# Minibinder variants against a Mesorhizobium histidine kinase

Target, a histidine kinase from Mesorhizobium: MPPLLDGLRILVLEDEFLIAMDVEQLCRDYGAGDVVIARDLAEIDRQSIASQFDAAIVDLMLGGTSTLDFASRLRESGVPFVFASGYSEMDEIRVAFPDVRLVTKPYSGDDLVEAVASACGRGPVV

Starting binder: NPITFETVLAELKRQLLALMRKNGKGPGKITEKDIEAEIAKLAPWARVVVERRIKKKKAEAAAQ

Predicted starting complex, target first:
């Protein structure tokens, strides 16, 4: 398989260490050039998001704090992203972000990677 | 090195330790007990990760 994430710089918003590490490894296995883990929104320089990252994987909740406002900023900045969710907040997300893919935890490595690649306009090449 | 559940789990724990020390507490405050607690908190996920890594490592070895 060609590396679907080749060269991409990916931001991962995830507060559980094991999950964040798994996601980082999955991204790197598919060719990501850089992966930055943020465990809360305060760790992110919002003024430079689009200059630092090509895509993001956004957990819906970081330590009980919603990421929906941050997701709106990603959309405004033109940074493609996907949501990761362990629970059924899907109706609220579908209303606010109807065109953003949501990947359910625990996800297949293929499902997560394909969702990120699709958000970036990549996919299986003919 | 043998590709076993134990060897891959040990590798996962070392990586997890490094991540927790970088992002959580200063050097020397994160111990093996903290790693075991983190693994225990998400044990089903940890097992999936180890099994996925074993499968990948075996596929890579077979390709060489």
């Amino acid at each position: 398989m060609p590396p679907l994430l080749d060269g991409l710089r990916i931001l991962v918003l995830e507060d559980e260490f094991l999950i964040a590490m798994d996601v980082e490894q999955l991204c790197r296995d598919y060719g990501a050039g850089d992966v930055v883990i943020a465990r809360d929104l305060a760790e992110i320089d919002r003024q430079s998001i689009a200059s630092q990252f090509d895509a993001a994987i956004v957990d819906l909740m970081l330590g009980g704090t919603s990421t929906l406002d941050f997701a709106s900023r990603l959309r405004e900045s033109g940074v493609p992203f996907v949501f990761a969710s362990g629970y059924s907040e899907m109706d609220e997300i579908r209303v606010a972000f109807p065109d953003v893919r949501l990947v359910t935890k625990p996800y297949s490595g293929d499902d997560l990677v394909e969702a990120v690649a699709s958000a970036c306009g990549r996919g299986p090449v003919v | 090195n043998p590709i076993t559940f134990e060897t891959v789990l040990a590798e996962l724990k070392r990586q997890l330790l490094a991540l927790m020390r970088k992002n959580g507490k200063g050097p020397g405050k994160i111990t093996e007990k903290d790693i075991e607690a983190e693994i225990a908190k998400l044990a089903p996920w940890a097992r999936v990760v180890v099994e996925r890594r074993i499968k990948k490592k075996k596929a890579e070895a077979a390709a060489q």

Nothing here comes from a binding experiment: structures and outcomes alike are computed predictions.

## Around target E16, F17 and M21

The starting binder is the first template, the running best on which each mutant is built. The first mutant combines Q15H in helix 1 with E38F in helix 2. Binder Q15 grazes target M21, and binder E38 lies near the like-charged target E16. Predicted binding is far poorer. The mutant cannot be placed reliably on the target, so its contacts offer no explanation, and neither mutation can be singled out.

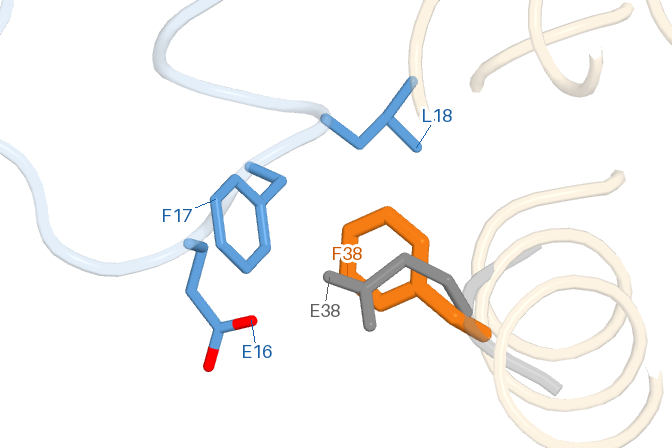
E38F, overlaid on the template's pose, with the old side chain gray, the new one orange and target E16, F17 and L18 blue. In every panel, a dashed line is a polar contact in that particular model; the discussion ignores those that don't recur across predictions.

L19F changes a helix 1 leucine that rests against target F17, M21 and I37. The modelled interaction gets much stronger, and this mutant becomes the template. The phenylalanine keeps those partners and adds target A20, although binder N23 loses touch with target F17. The larger ring probably covers this hydrophobic patch more fully.

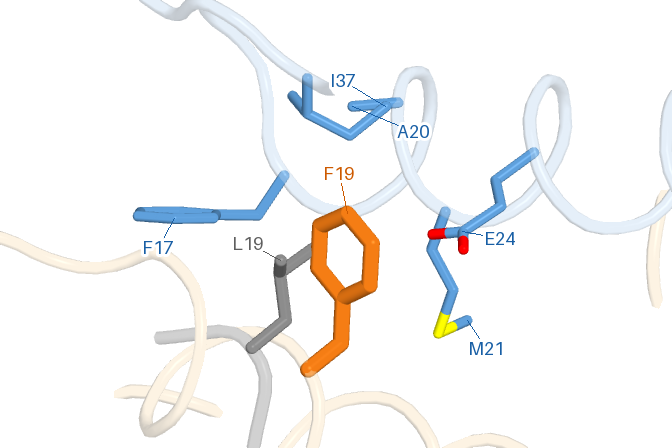
L19F among target F17, A20, M21, E24 and I37.

L16F and F19D come together. Binder L16 touches target F17, L18 and M21, while binder F19 covers the patch just described. The pair is expected to reduce affinity sharply, and no dependable bound arrangement emerges. Burying a charged aspartate among hydrophobic side chains is a likely cause, though crowding at binder position 16 may contribute.

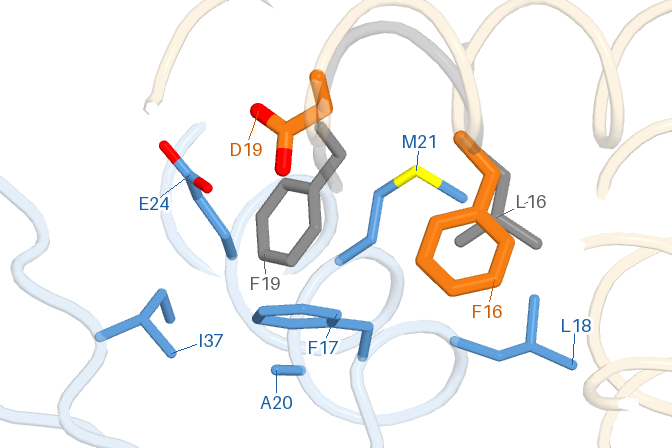
F19D and L16F beside target F17, L18, A20 and M21.

The next mutant pairs F19L, on the same patch, with A46T, at a helix 2 alanine that only brushes target L18. It is a much poorer predicted binder. The threonine remains marginal, the leucine no longer reaches target A20, and binder W45 loses a hydrogen bond to target D22. Given the effect of L19F alone, removing the ring could account for much of the drop.

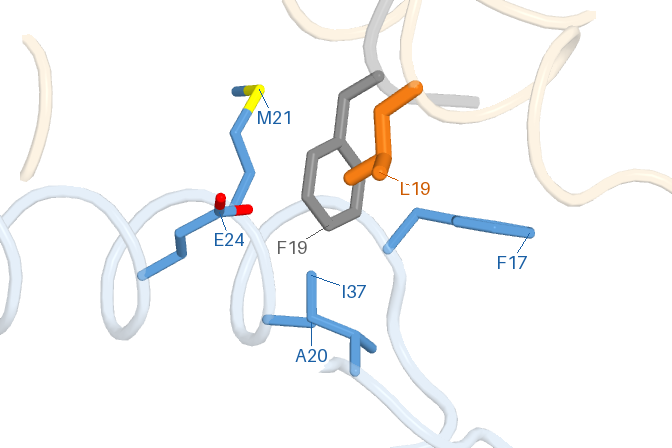
F19L with target F17, A20, M21, E24 and I37.

E38Q neutralizes the glutamate that sits near target E16 and leans on target F17. Predicted affinity is about the same, and the template keeps E38. The glutamine hydrogen-bonds to target E16 and to the backbone of target F17 and L18. These contacts look favorable, yet bring no clear gain.

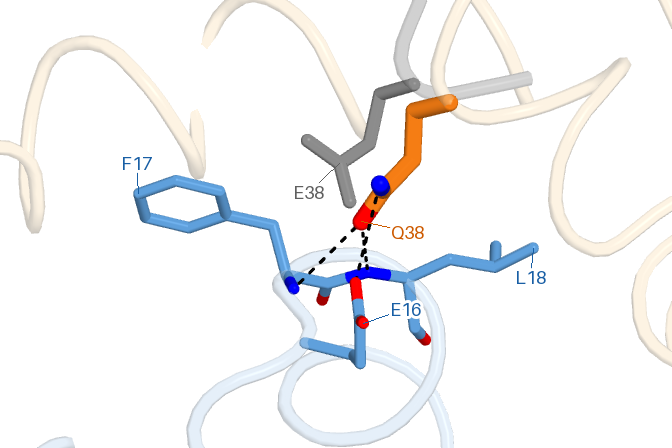
E38Q next to target E16, F17 and L18.

E38D shortens that same glutamate, while K41F replaces a lysine that forms a salt bridge with target E16. The modelled interaction gets far weaker. The aspartate stays near the like charge but loses contact with target F17, and the phenylalanine lies against target E16. The hydrogen bond from binder W45 to target D22 also goes. A nonpolar ring beside two acids may be unfavorable, but the mutations' effects cannot be separated.

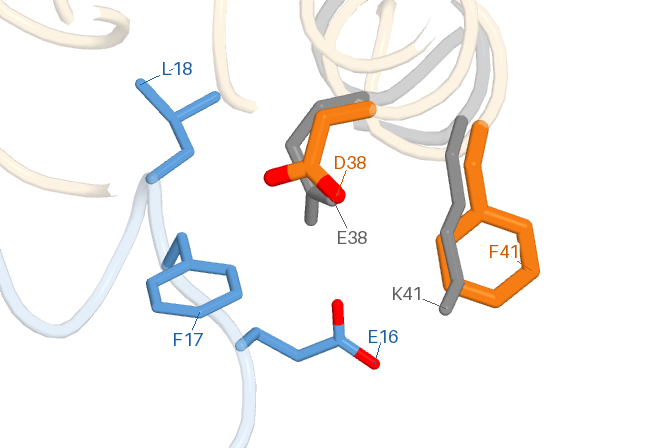
E38D and K41F near target E16, F17 and L18.

## Target D22 and the loop around P106

L12K alters a helix 1 leucine touching target L18 and M21. Its companion, R52F, alters a helix 2 arginine that pairs with target D22, lies against target L26 and hydrogen-bonds to the backbone of target Y107. Expected affinity falls steeply, and the prediction settles on no trustworthy placement. A charge at a hydrophobic contact and the removal of the arginine's polar bonds are both plausible causes.

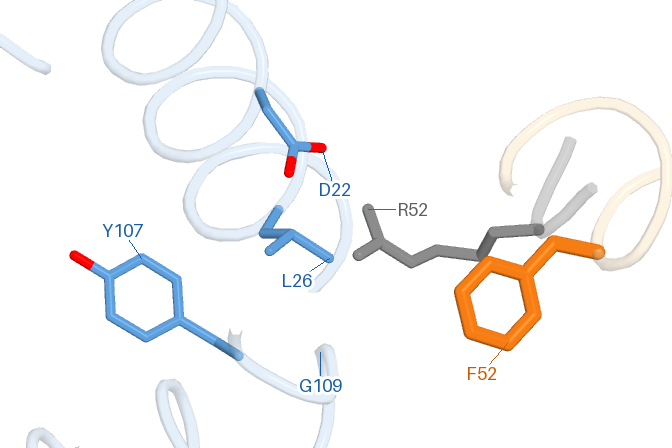
R52F, overlaid on the template's pose, with target D22, L26, Y107 and G109.

W45Q and V49I lie one turn apart on helix 2. Binder W45 spans target L18, I19, K105, P106 and Y107 and hydrogen-bonds to target D22, which binder V49 also touches. The pair is expected to enhance affinity, and both mutations enter the template. The glutamine keeps target I19 and P106 and bonds to the backbone of target Y107, while the isoleucine adds target L18. Binder I39 also meets target L18, and binder E38 bonds to the backbone of target F17 and L18. The helix may sit more snugly, through either change or both.

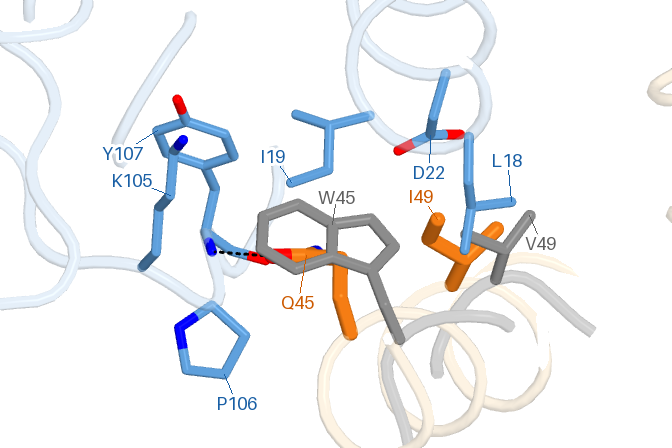
W45Q and V49I with target L18, I19, D22, K105, P106 and Y107.

M20P replaces a helix 1 methionine touching target F17, and Q45L replaces the glutamine bonded to the backbone of target Y107. Predicted binding is much poorer. The binder shifts, the proline makes no lasting contact, and the leucine keeps target I19 and P106 without the hydrogen bond. Proline may distort helix 1, and the missing bond could add to the cost.

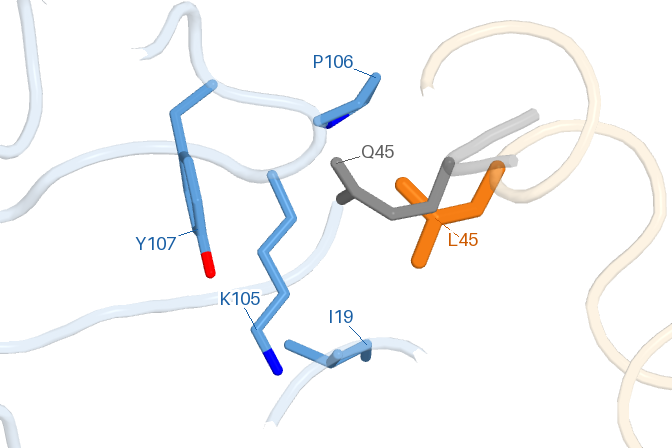
Q45L beside target I19, K105, P106 and Y107.

Q45Y and R52Y put tyrosines in place of that glutamine and the arginine paired with target D22. The modelled interaction is essentially unchanged, so the template stands. Binder Y45 lies along target I19 and K105 to Y107, hydrogen-bonding to the last, and binder Y52 bonds to target D110. The new contacts may offset the loss of salt bridges to target D22 and, from binder K56, to target D29.

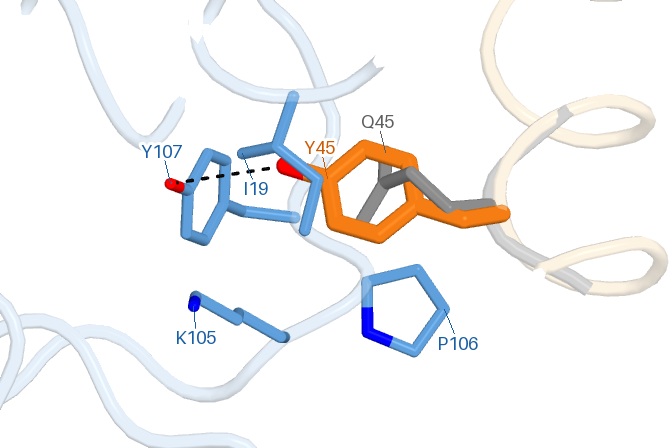
Q45Y beside target I19, K105, P106 and Y107.

V48A and I54V trim two helix 2 side chains: binder V48 touches target P106, whereas binder I54 has no consistent partner. Expected affinity holds level, and neither mutation is kept. The alanine still reaches target P106 and the new valine stays out of the interface, suggesting that little bulk is needed at either site.

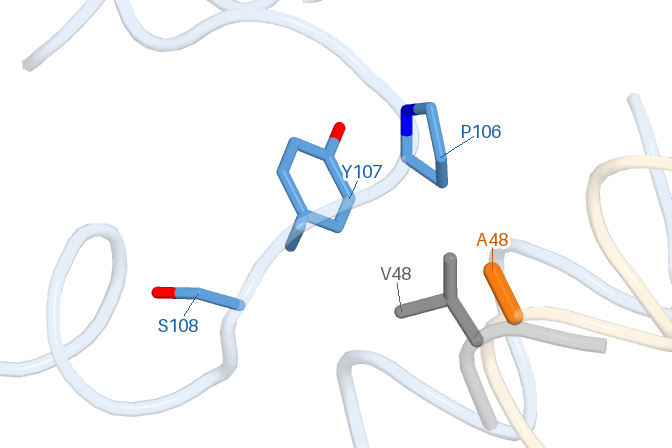
V48A near target P106, Y107 and S108.

## The acidic edge at target E16

K41E reverses the charge of the lysine paired with target E16. The mutant is a comparable predicted binder and is not carried forward. Two acids now lie close together where the salt bridge was, so that bridge seems to contribute little, perhaps because water screens the charges.

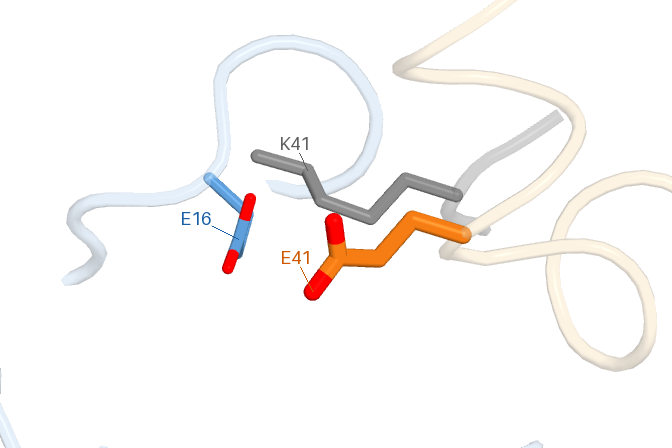
K41E opposite target E16.

F19L now comes with E38R. Binder F19 touches target F17, A20 and M21, and binder E38 bonds to the backbone of target F17 and L18. The modelled interaction gets weaker. The arginine trades those bonds for a salt bridge with target E16, and the leucine loses target A20. The smaller side chain at binder position 19 is again a likely contributor.

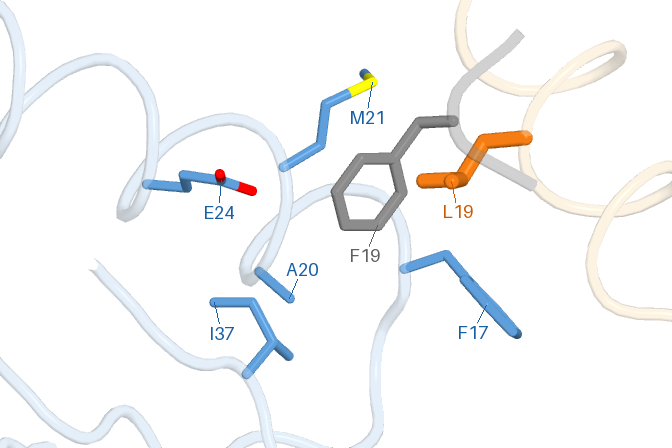
F19L facing target F17, A20, M21, E24 and I37.

E38L and R52M put nonpolar residues in place of the backbone-bonding glutamate and the arginine paired with target D22. Predicted affinity hardly moves, and the template stays. The leucine only skims target E16, F17 and L18, while the methionine meets target S108 and D110. Neither set of original polar contacts appears essential.

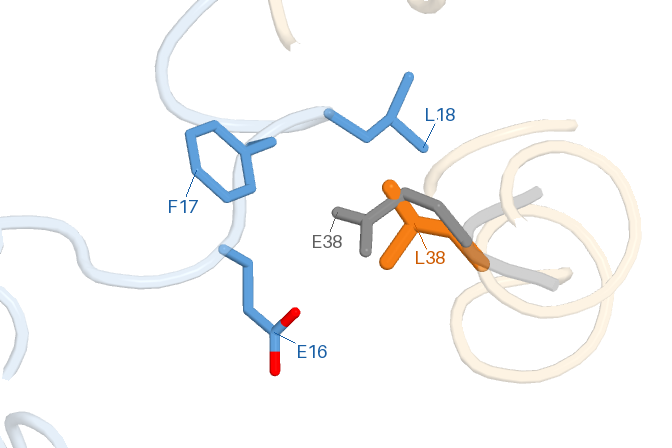
E38L next to target E16, F17 and L18.

## Around target L18 and M21

F5Y and Q15D both lie in helix 1, where binder F5 has no regular target contact and binder Q15 rests on target M21. This mutant is a better predicted binder and becomes the template. The tyrosine stays off the interface and the aspartate still touches target M21. Farther away, binder Q45 settles against target Y107 and binder V48 against target S108. The contacts at the mutated sites do not explain the gain.

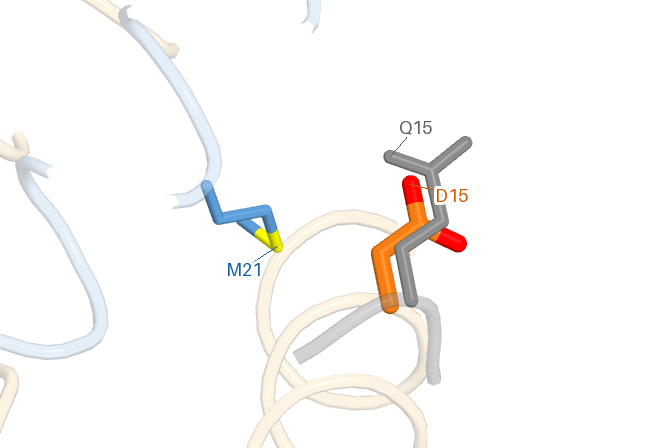
Q15D beside target M21.

I39W enlarges a helix 2 isoleucine that touches target L18. It is expected to reduce affinity greatly. The tryptophan finds no stable partner on the target, binder E38 stops resting against target L18, and binder Q45 loses its close fit with target I19 and Y107. The ring is probably too large for this spot and disturbs how the helix sits.

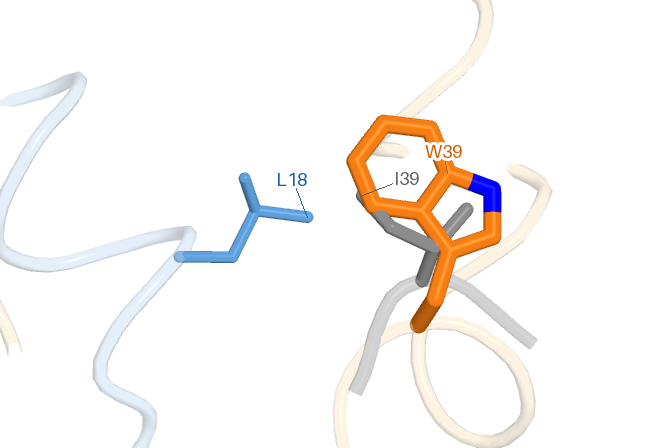
I39W near target L18.

D15I changes the aspartate against target M21, and G24L changes a loop glycine at the fringe of target F17. Modelled binding weakens. The isoleucine keeps target M21 and the leucine now meets target F17, but helix 2 loses contacts with target L18, Y107 and S108. The loop may need glycine's flexibility, or binder position 15 may prefer a polar residue.

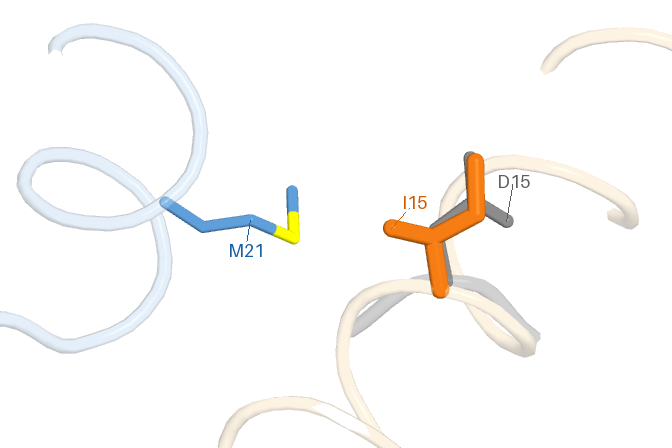
D15I beside target M21.

L12F and V48M enlarge residues that touch target L18 and S108, respectively. The result is a far poorer predicted binder. The phenylalanine adds target M21 and the methionine moves to target P106, while binder E38 and I39 both lose their hold on target L18. Extra bulk at either site may push helix 2 out of place.

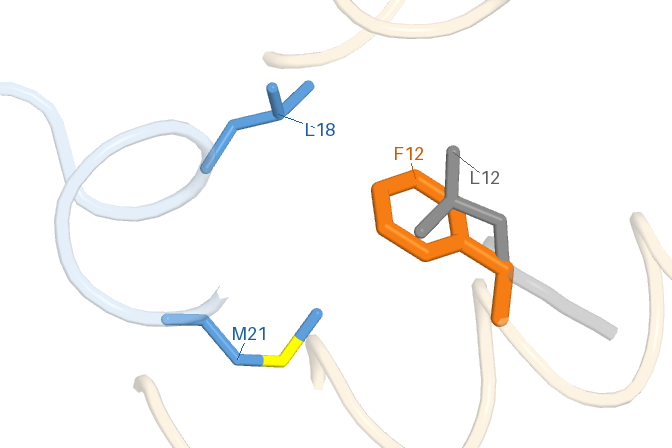
L12F with target L18 and M21.

F19L and I49V shrink the ring on target F17, A20 and M21 and the isoleucine on target L18 and D22. The modelled interaction gets much weaker. The leucine gives up target A20, the valine gives up target L18, and binder E38 loses its bonds to the target backbone. Both side chains probably leave hydrophobic surface less well covered.

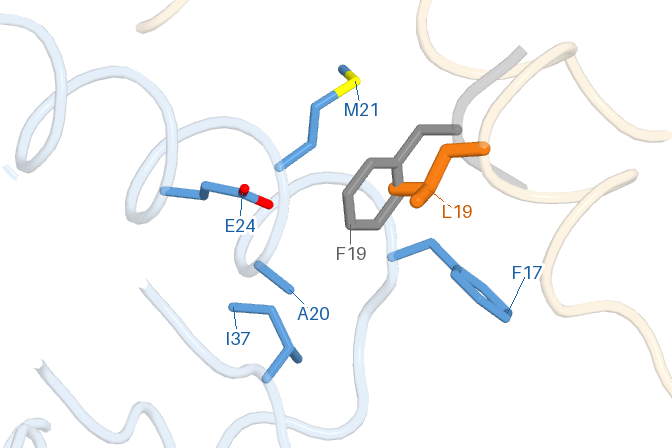
F19L among target F17, A20, M21, E24 and I37.

## The whole interface

The best design carries F5Y, Q15D, L19F, W45Q and V49I, and is a far better predicted binder than the start, with a confidently modelled interface.

Its sequence: NPITYETVLAELKRDLLAFMRKNGKGPGKITEKDIEAEIAKLAPQARVIVERRIKKKKAEAAAQ

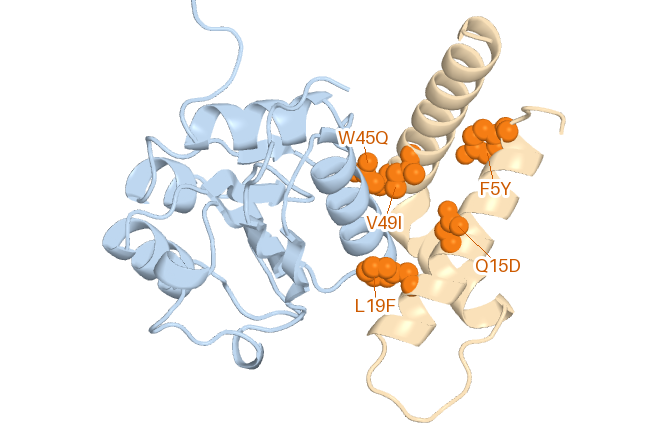
The final complex, with the target pale blue, the binder pale orange and side chains that differ from the start as orange spheres.

The predictions favor a close hydrophobic fit over target F17 to M21, supplied by binder L12, L16, F19 and M20 on helix 1 and I39, L42 and I49 on helix 2. The clearest preferences, each shown by a single mutation, are phenylalanine over leucine at binder position 19 and isoleucine over tryptophan at 39. Binder Q45, which bonds to the backbone of target Y107, is favored together with I49, as is binder D15 together with Y5.

The polar rim is more forgiving. Binder positions 38, 41 and 52 each accept some changes of charge with little predicted effect, although mutants carrying phenylalanine at any of them fare badly. The predictions argue against shrinking binder F19 or putting a large ring at position 39. On the less certain evidence of paired mutations, they also disfavor charge at binder positions 12 and 19, proline at 20, and extra bulk at 12, 16 or 48.